# Designing a minibinder against DUF3906 family protein from Bacillales

The target is a DUF3906 family protein from Bacillales, shown here as a sequence that may be one domain of it.

Target sequence: MSKQEELFLYRVQVKEETKGTMYIVVLAPSDEKAFAFAEQELERHMIVTPKVKEWLLLEKRRVHSGSGYVIDPTETE

Starting binder, 91 residues: SNALAEGYTAEDALNLANQFRRLAGKADADPEITRTSIVFAKKVLRLIIEAFGYGEEAEEYIRMLDNAEPEDYERVLLEVADRIERLFASQ

The two are predicted to dock like this:
Amino acid sequence: MSKQEELFLYRVQVKEETKGTMYIVVLAPSDEKAFAFAEQELERHMIVTPKVKEWLLLEKRRVHSGSGYVIDPTETE
Amino acid sequence: SNALAEGYTAEDALNLANQFRRLAGKADADPEITRTSIVFAKKVLRLIIEAFGYGEEAEEYIRMLDNAEPEDYERVLLEVADRIERLFASQ
């Protein structure tokens, strides 16, 4: 049987002019789609068009059973 | 320039240059993560550098990044960072 498309979990940090620092998690099969999905999630979240100052990749990992990560609100970036 | 009306400052551009330097420092250890990080950084580069009216420079830097092979990532990332710093430090 043909192999299913591989998915990665992306965690990105975005610095936006009015909202400040936000973290976005998306599942995507490629880096370009990951950016597109993260941008869409950010736009859906905000009432106005985002003015982004920084997009920073924090983590990219392959998705498997048991995959996960810790979101520690005390971390600084 | 139009950058302040769009919410960007020279500090944002210099911070972008520092981001490229940090990526360069990691490029040999993990080229695949570096390639992914470049995708995200290019989008910010276009937003910020073009806002200052430096569209030709932005396209040049993006071409440099697009043409880089993994073995050249460190050199190219440092060069883009240097060019951004020179562009904004001379203002």
């Amino acid at each position: 049987m043909s192999k299913q498309e591989e998915l990665f979990l992306y965690r990105v940090q975005v610095k936006e002019e009015t909202k400040g620092t936000m973290y976005i998690v998306v599942l995507a099969p490629s880096d370009e789609k990951a950016f597109a999905f993260a941008e869409q999630e950010l736009e859906r979240h905000m009432i106005v068009t985002p003015k982004v100052k920084e997009w920073l990749l924090l983590e990219k990992r392959r998705v498997h059973s048991g995959s996960g990560y810790v979101i520690d609100p005390t971390e600084t970036e | 320039s139009n950058a302040l009306a769009e919410g960007y400052t020279a500090e944002d551009a210099l911070n972008l240059a520092n981001q490229f330097r940090r990526l360069a420092g990691k490029a040999d250890a993990d080229p695949e993560i570096t390639r992914t990080s470049i995708v995200f950084a290019k989008k910010v580069l276009r937003l910020i550098i073009e806002a200052f009216g430096y569209g030709e420079e932005a396209e040049e830097y993006i071409r440099m990044l697009d043409n880089a092979e993994p073995e050249d990532y460190e050199r190219v990332l440092l060069e883009v960072a240097d060019r951004i710093e020179r562009l904004f430090a001379s203002q």

Structures and outcomes alike are computed: they are model predictions, and no experiment has tested any of them.

## 1. F40→K

How does the mutant with the substitution F40→K, in helix 2 of the binder, compare with the baseline, which here is the starting design?

Result: It is far inferior by the score, and the baseline stays. In the baseline, the binder's F40 packs against V12, A34, F35 and W55 of the target, a largely hydrophobic group with two aromatic rings. With lysine there, the model no longer places the binder with confidence, so no new contacts can be read. A likely reason is that a charged side chain is a poor match for such greasy surroundings.

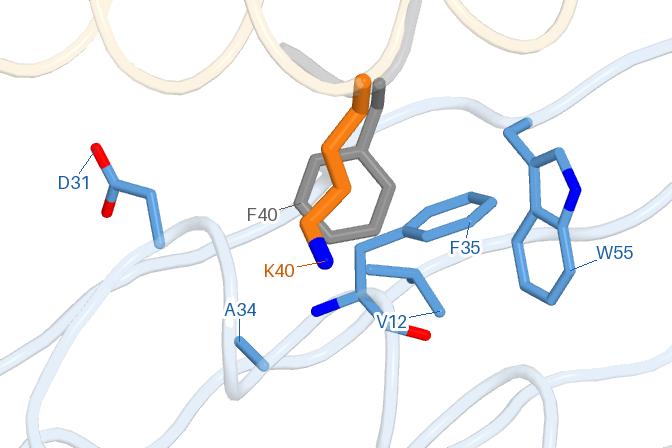
Close-up of F40→K laid onto the earlier design's pose, with the old side chain in gray, the new one in orange and target residues V12, D31, A34, F35 and W55 in blue. Here and below, any dashes link polar atoms that lie close in one sampled model; the text goes by what most predictions agree on, which may be fewer bonds.

## 2. N15→E

What follows from the substitution N15→E, in helix 1 of the binder?

Result: The mutant is expected to hurt binding badly, and the starting design remains the baseline. Yet N15 has no lasting contact with the target to lose. The glutamate version has no trustworthy predicted placement, so its own contacts are unknown. The change brings in a negative charge, but nothing at the interface shows why that should matter so much.

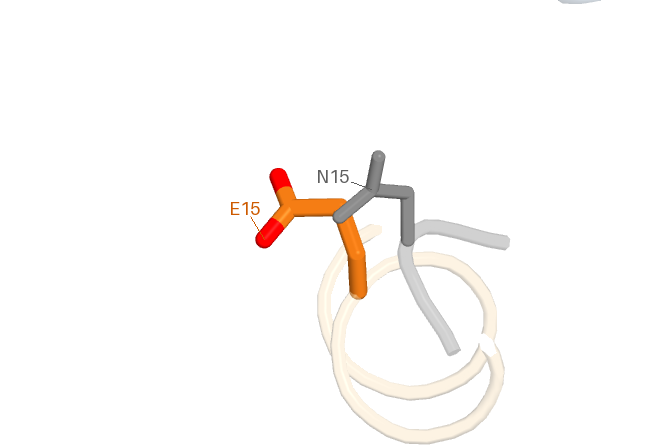
Close-up of N15→E laid onto the earlier design's pose, with no target residue near enough to be drawn.

## 3. G55→P

Helix 3 of the binder holds G55. What does the substitution G55→P do?

Result: This mutant is superior by the score, so it becomes the new baseline. Neither the glycine nor the proline has a steady contact with the target, which means the interface does not account for the gain. Proline is the more rigid residue, so the benefit may lie in the binder's own fold; that is an inference only.

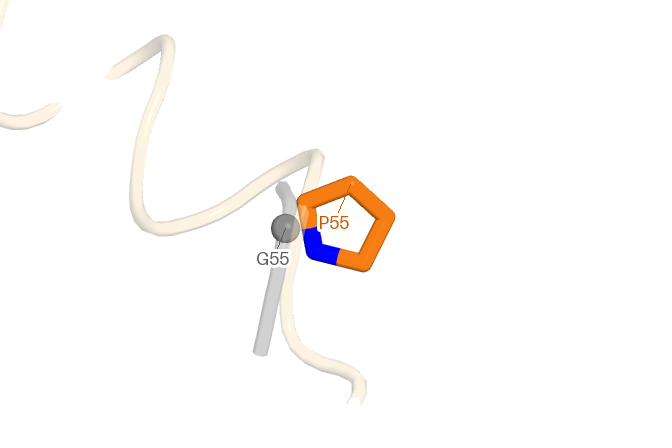
Close-up of G55→P, with no target residue near enough to be drawn.

## 4. D12→K

With G55→P now in the baseline, how does the substitution D12→K in helix 1 fare?

Result: Far worse than the baseline, which is kept. The binder's D12 packs on the target's K53 and forms a salt bridge with it. Lysine reverses the charge at this position, and the model loses confidence in how the mutant docks. The probable cause is simple: two positive side chains repel each other where an opposite pair used to attract.

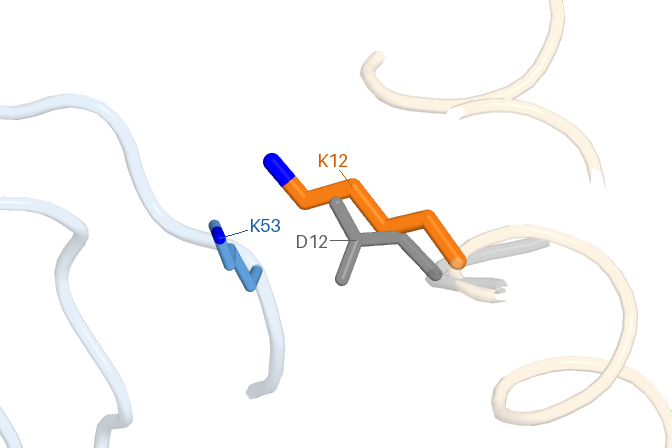
Close-up of D12→K laid onto the earlier design's pose, with the target's K53 drawn.

## 5. N15→E with S37→T

What happens when one mutant carries two substitutions, N15→E in helix 1 and S37→T in helix 2?

Result: The pair is expected to hurt severely, and neither change is carried forward. N15 has no steady partner on the target, while S37 makes only marginal contact with the target's L57. No reliable placement comes out for the double mutant. N15→E also did very poorly alone on the starting design, but this mutant by itself cannot show how the damage divides between the two.

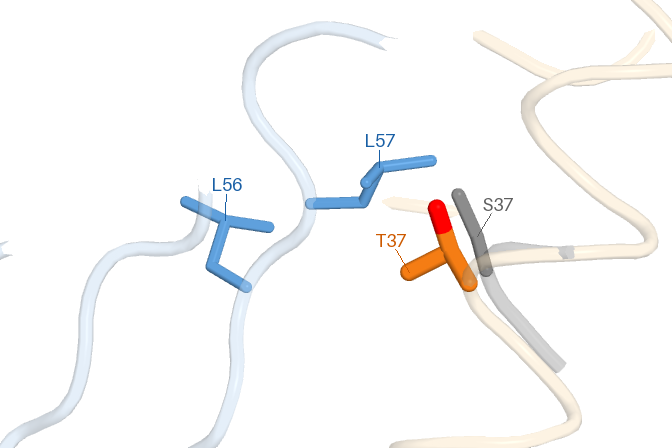
Close-up of S37→T from the double mutant, with target residues L56 and L57 drawn.

## 6. S37→T

And the substitution S37→T alone, on the same baseline?

Result: It, too, is far inferior by the score, so the baseline does not move. This isolates one half of the previous pair: S37→T is enough to cause a large predicted loss without any help from N15→E. The reason is harder to find. Serine only grazes the target's L57, threonine is just slightly larger, and the mutant's placement is too uncertain to interpret. The contacts leave the size of the drop unexplained.

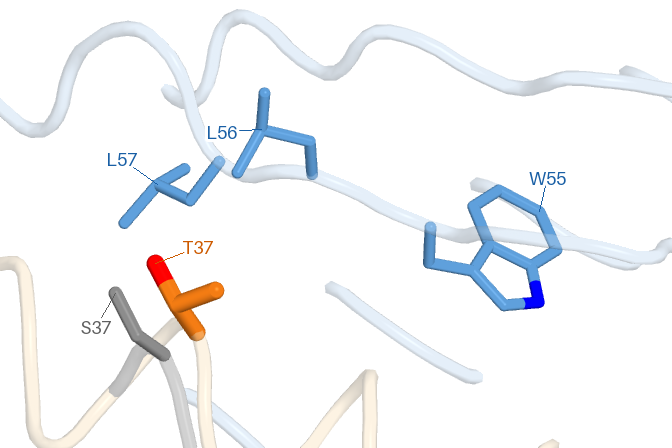
Close-up of S37→T, with target residues W55, L56 and L57 drawn.

## 7. I33→Y

The binder's I33 sits near the start of helix 2. What is the effect of the substitution I33→Y?

Result: A large predicted loss; the baseline holds. I33 lightly touches L57 and K60 of the target, and once tyrosine replaces it the model cannot settle on a docked arrangement. Tyrosine is bulkier than isoleucine and carries a polar hydroxyl, so it may simply fit less well beside L57.

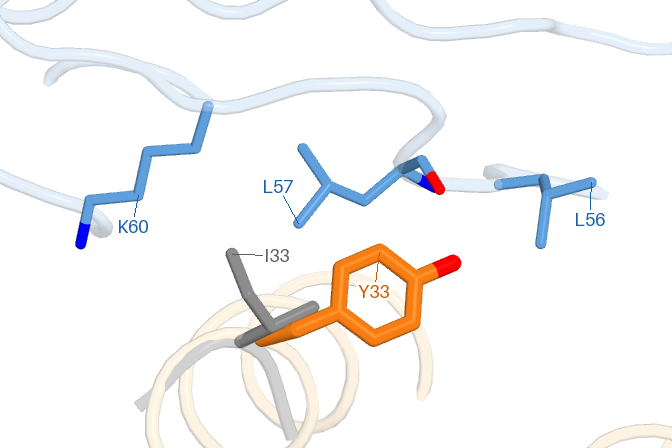
Close-up of I33→Y laid onto the earlier design's pose, with target residues L56, L57 and K60 drawn.

## 8. Y8→L

What if the loop residue Y8 of the binder changes, by the substitution Y8→L?

Result: The mutant falls far below the baseline and is set aside. In the baseline, the side chain of Y8 hydrogen-bonds to the backbone of the target's V52 and also packs on K53. Leucine leaves the predicted complex without a dependable pose. Its side chain has no group able to hydrogen-bond, which plausibly explains at least part of the loss.

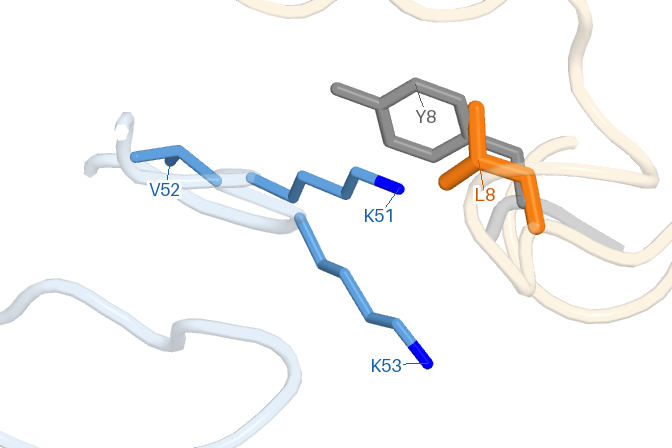
Close-up of Y8→L laid onto the earlier design's pose, with target residues K51, V52 and K53 drawn.

## 9. V44→L

Helix 2 also carries V44. How does the substitution V44→L compare?

Result: It is superior by the score and joins G55→P in the new baseline. Valine packs on the target's E54 and W55; leucine packs on K53 and E54 instead. So the side chain keeps one neighbor and exchanges the other. Leucine is larger, and its extra reach may suit the long side chains here, though the contact list is no longer than before.

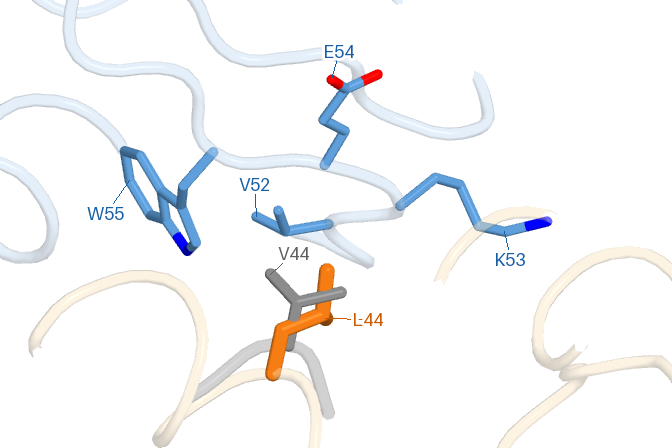
Close-up of V44→L, with target residues V52, K53, E54 and W55 drawn.

## 10. Q19→K

In the updated baseline, what does the substitution Q19→K in helix 1 do?

Result: It is expected to hurt a great deal, so Q19 stays. This is surprising on paper. Glutamine's side chain hydrogen-bonds to the backbone of the target's K53 and packs on E54. Lysine gains a salt bridge with E54 and a hydrogen bond to the backbone of W55. Those contacts look favorable, and they do not explain the poor outcome.

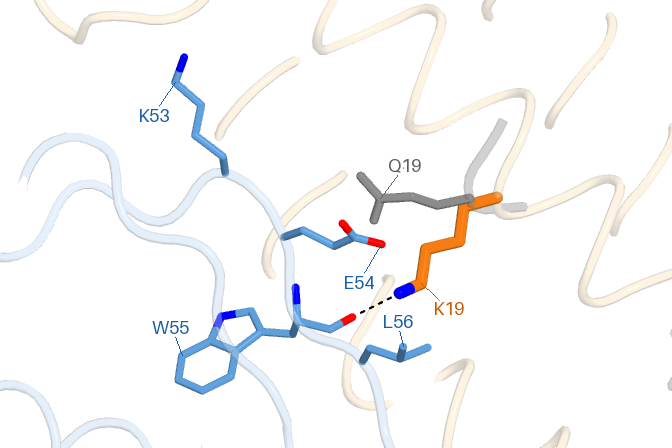
Close-up of Q19→K, with target residues K53, E54, W55 and L56 drawn.

## 11. N67→S

Does the substitution N67→S, in helix 3 of the binder, change anything?

Result: Hardly: the mutant scores level with the baseline, and the baseline is retained. Neither asparagine nor serine has a steady contact with the target. One small polar residue replaces another away from the interface, so a neutral prediction is unsurprising.

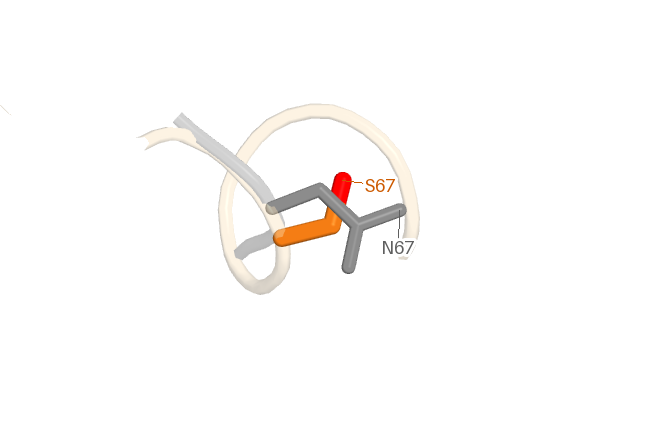
Close-up of N67→S, with no target residue near enough to be drawn.

## 12. D12→A with Q19→P

How does a mutant perform with two substitutions in helix 1, D12→A and Q19→P?

Result: Far worse than the baseline, which again stands. Before the change, D12 packs on and forms a salt bridge with the target's K53, while Q19 hydrogen-bonds to the backbone of K53 and packs on E54. The double mutant has no confidently predicted position on the target. Neither alanine nor proline has a side chain that can restore those polar contacts, a probable contributor, but the two losses cannot be separated here.

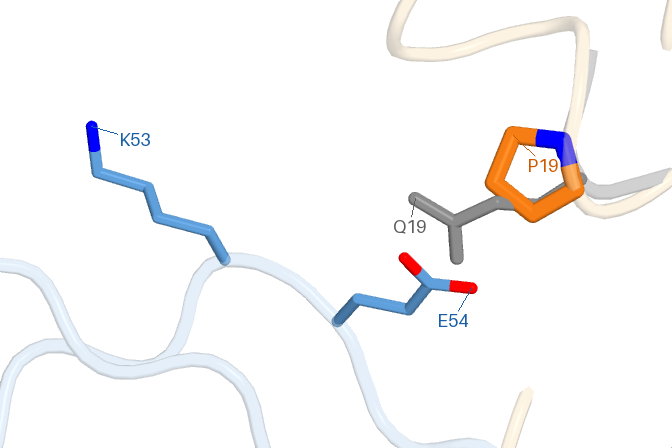
Close-up of Q19→P from the double mutant laid onto the earlier design's pose, with target residues K53 and E54 drawn.

## 13. L4→E with A41→N

What comes of pairing L4→E, in a loop of the binder, with A41→N in helix 2?

Result: This mutant is far superior by the score, and both substitutions enter the baseline. Position 4 has no steady target contact before or after. At position 41, alanine has none either, whereas asparagine's side chain hydrogen-bonds to the backbone of the target's W55. Elsewhere, the binder's R35 and K43 gain salt bridges with the target's E32 and E39, and R35 no longer sits near the like-charged K60. Against that, Y8 loses its hydrogen bond to V52 and T36 its packing on K60. The new polar contacts probably help, but the credit cannot be divided between the two substitutions.

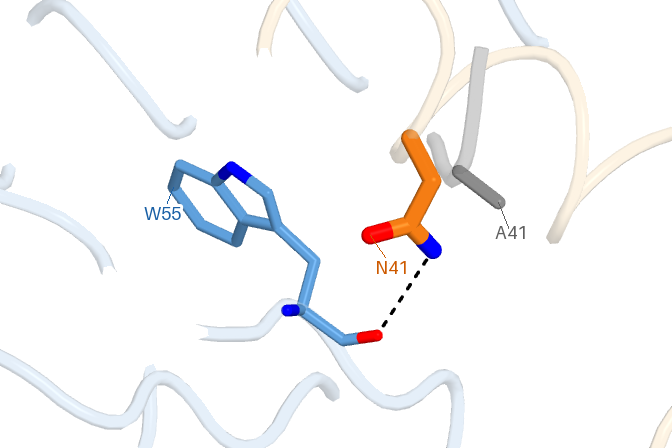
Close-up of A41→N from the double mutant, with the target's W55 drawn.

## 14. Q19→A

On this baseline, what does the substitution Q19→A do?

Result: It is expected to hurt strongly, and the baseline is unchanged. Q19 now hydrogen-bonds to the backbone of the target's W55; alanine cannot, and only packs on E54. Some contacts appear elsewhere: Y8 regains its hydrogen bond to V52, the binder's E32 packs on K60, and N41 packs on W55. The lost hydrogen bond may matter more than these gains. It cannot be the whole story at this position, since lysine made such a bond and still did badly.

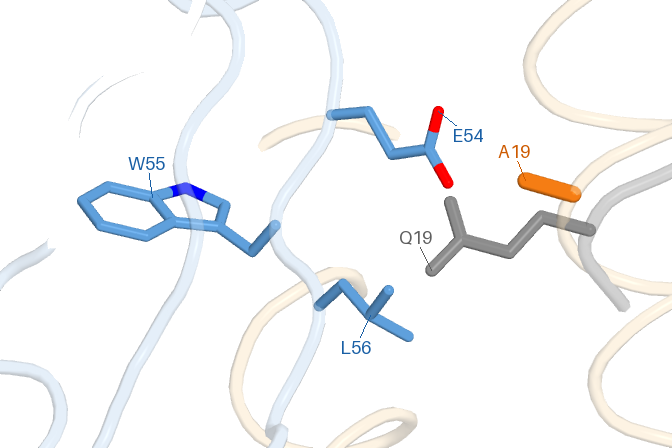
Close-up of Q19→A, with target residues E54, W55 and L56 drawn.

## 15. S37→W

How does the much larger substitution S37→W behave in helix 2?

Result: The mutant is inferior by the score, plainly though not drastically, and is not kept. Serine barely meets the target's L57, while tryptophan packs on both L56 and L57. Meanwhile Q19 exchanges its hydrogen bond to the backbone of W55 for one to E54. Extra hydrophobic contact is therefore not enough to help. The altered Q19 contact may be part of the cost, but the evidence is thin.

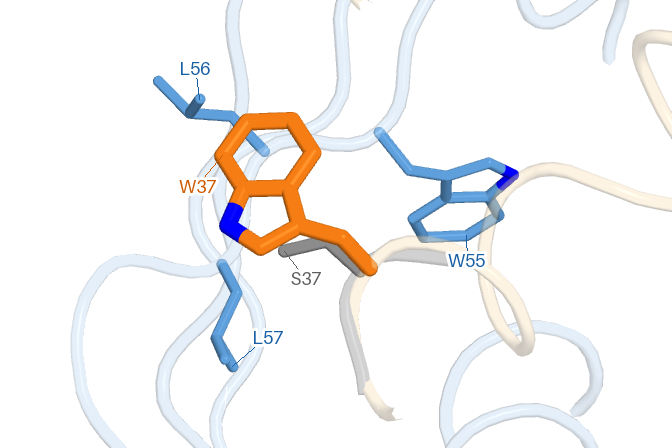
Close-up of S37→W, with target residues W55, L56 and L57 drawn.

## 16. E6→A with N15→E

What is the outcome of E6→A, in a loop, together with N15→E in helix 1?

Result: Worse than the baseline, which remains in place. The backbone of residue 6 hydrogen-bonds to the target's K51, and it still does so with alanine. Position 15 has no steady contact in either version. Y8, N41 and L44 even pick up contacts, with V52, W55 and V52 respectively. The contacts thus fail to explain the decline, and the pair does not reveal which substitution is responsible.

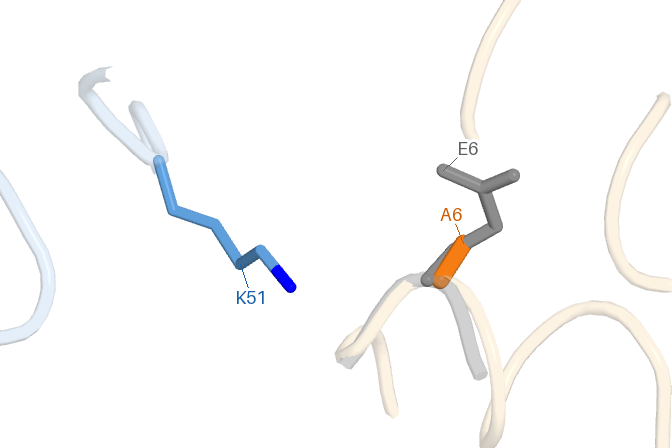
Close-up of E6→A from the double mutant, with the target's K51 drawn.

## 17. F40→Y

Position 40 again: what does the substitution F40→Y do, keeping an aromatic ring?

Result: It is far inferior by the score, and phenylalanine stays. In this baseline F40 packs on Y10, V12, A34, F35 and W55 of the target. Tyrosine differs by one hydroxyl, yet confidence in the docked pose disappears. That polar group is probably unwelcome among mostly hydrophobic neighbors, which also agrees with the failure of lysine here.

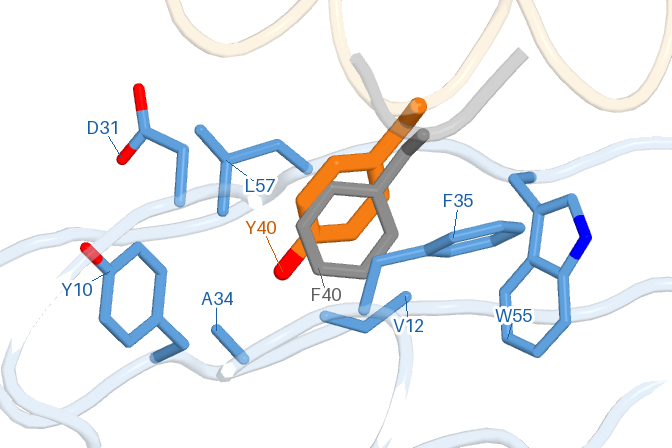
Close-up of F40→Y, with target residues Y10, V12, D31, A34, F35, W55 and L57 drawn.

## 18. Q19→R

How does the substitution Q19→R compare with the glutamine of the baseline?

Result: The two are about even, so the baseline is kept. Glutamine hydrogen-bonds to the backbone of the target's W55. Arginine bonds to the backbone of K53 instead, and it packs on and forms a salt bridge with E54. One set of polar contacts seems to stand in for another. Lysine, on an earlier baseline, also paired with E54 and fared very poorly, so that salt bridge alone does not predict success.

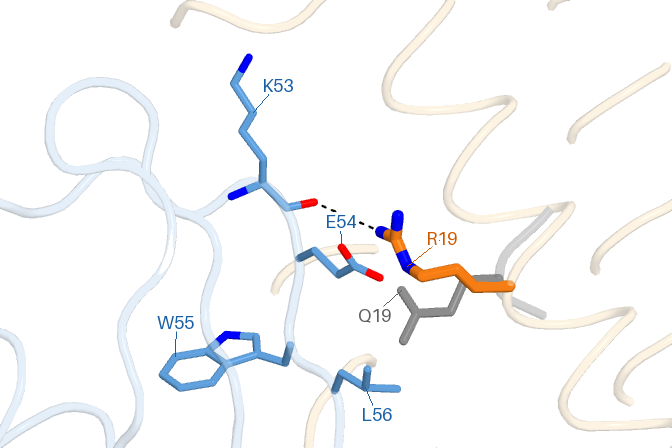
Close-up of Q19→R, with target residues K53, E54, W55 and L56 drawn.

## 19. N15→E with S37→T

Does the pair N15→E and S37→T behave differently on the improved baseline?

Result: No, the mutant is again far worse, and the baseline stands. Position 15 still has no steady target contact, and T37 only brushes W55 and L57. The binder's E32 gains packing on the target's K60, N41 on W55, and L44 on V52. None of this accounts for the loss, and on this baseline the two substitutions are not separated.

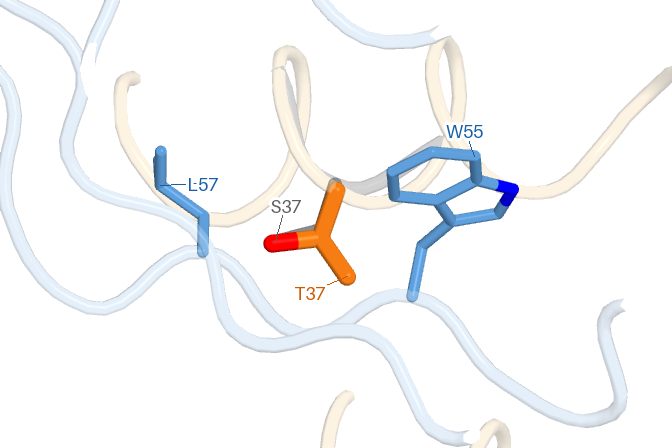
Close-up of S37→T from the double mutant, with target residues W55 and L57 drawn.

## Which design comes out best?

The best design is the mutant with G55→P, V44→L, L4→E and A41→N. By the score it is far superior to the starting design.

Final binder: SNAEAEGYTAEDALNLANQFRRLAGKADADPEITRTSIVFNKKLLRLIIEAFGYPEEAEEYIRMLDNAEPEDYERVLLEVADRIERLFASQ

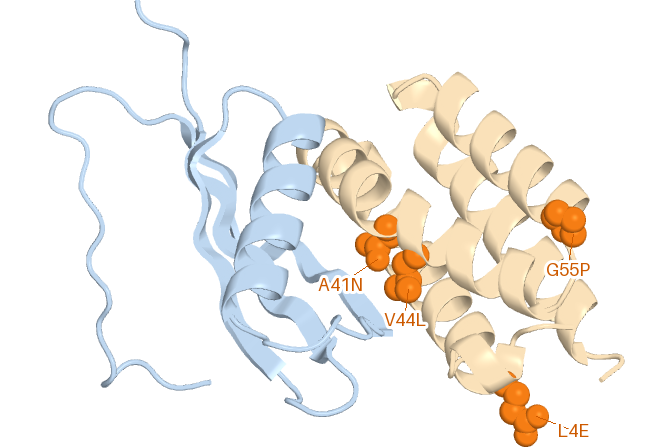
The whole final complex, with the target in pale blue, the binder in pale orange and the side chains that differ from the start as orange spheres.

## What does this target want from a binder?

The predictions favor a hydrophobic, unsubstituted aromatic ring at position 40, set among the target's Y10, V12, A34, F35 and W55. Lysine and tyrosine both do very poorly there, so polar groups are best avoided. Nearby, I33 packs on L57, and tyrosine is a poor replacement.

At position 12, a negative side chain suits the target's K53. Reversing the charge is predicted to be very harmful; alanine was tried only alongside Q19→P. Position 8 favors tyrosine over leucine, though its hydrogen bond to V52 is absent from the final design, where it packs on K51.

Position 19 accepts glutamine or arginine, but not lysine or alanine. Polar reach seems useful there without being sufficient. Position 37 is best left as serine: threonine and tryptophan both lose, for reasons the contacts do not settle.

Leucine is preferred to valine at position 44. Asparagine at 41 offers a hydrogen bond to the backbone of W55, but its benefit was seen only together with L4→E. Charge pairing also runs through the final interface: the binder's R22 with E54, R35 with D31 and E32, K43 with E39, and E32 with K60. These pairs were not tested by direct substitution.

Finally, positions without target contacts still matter. G55→P is predicted to help, while N15→E hurts alone and appears in no successful pair. A quiet position at the interface is not automatically a free one.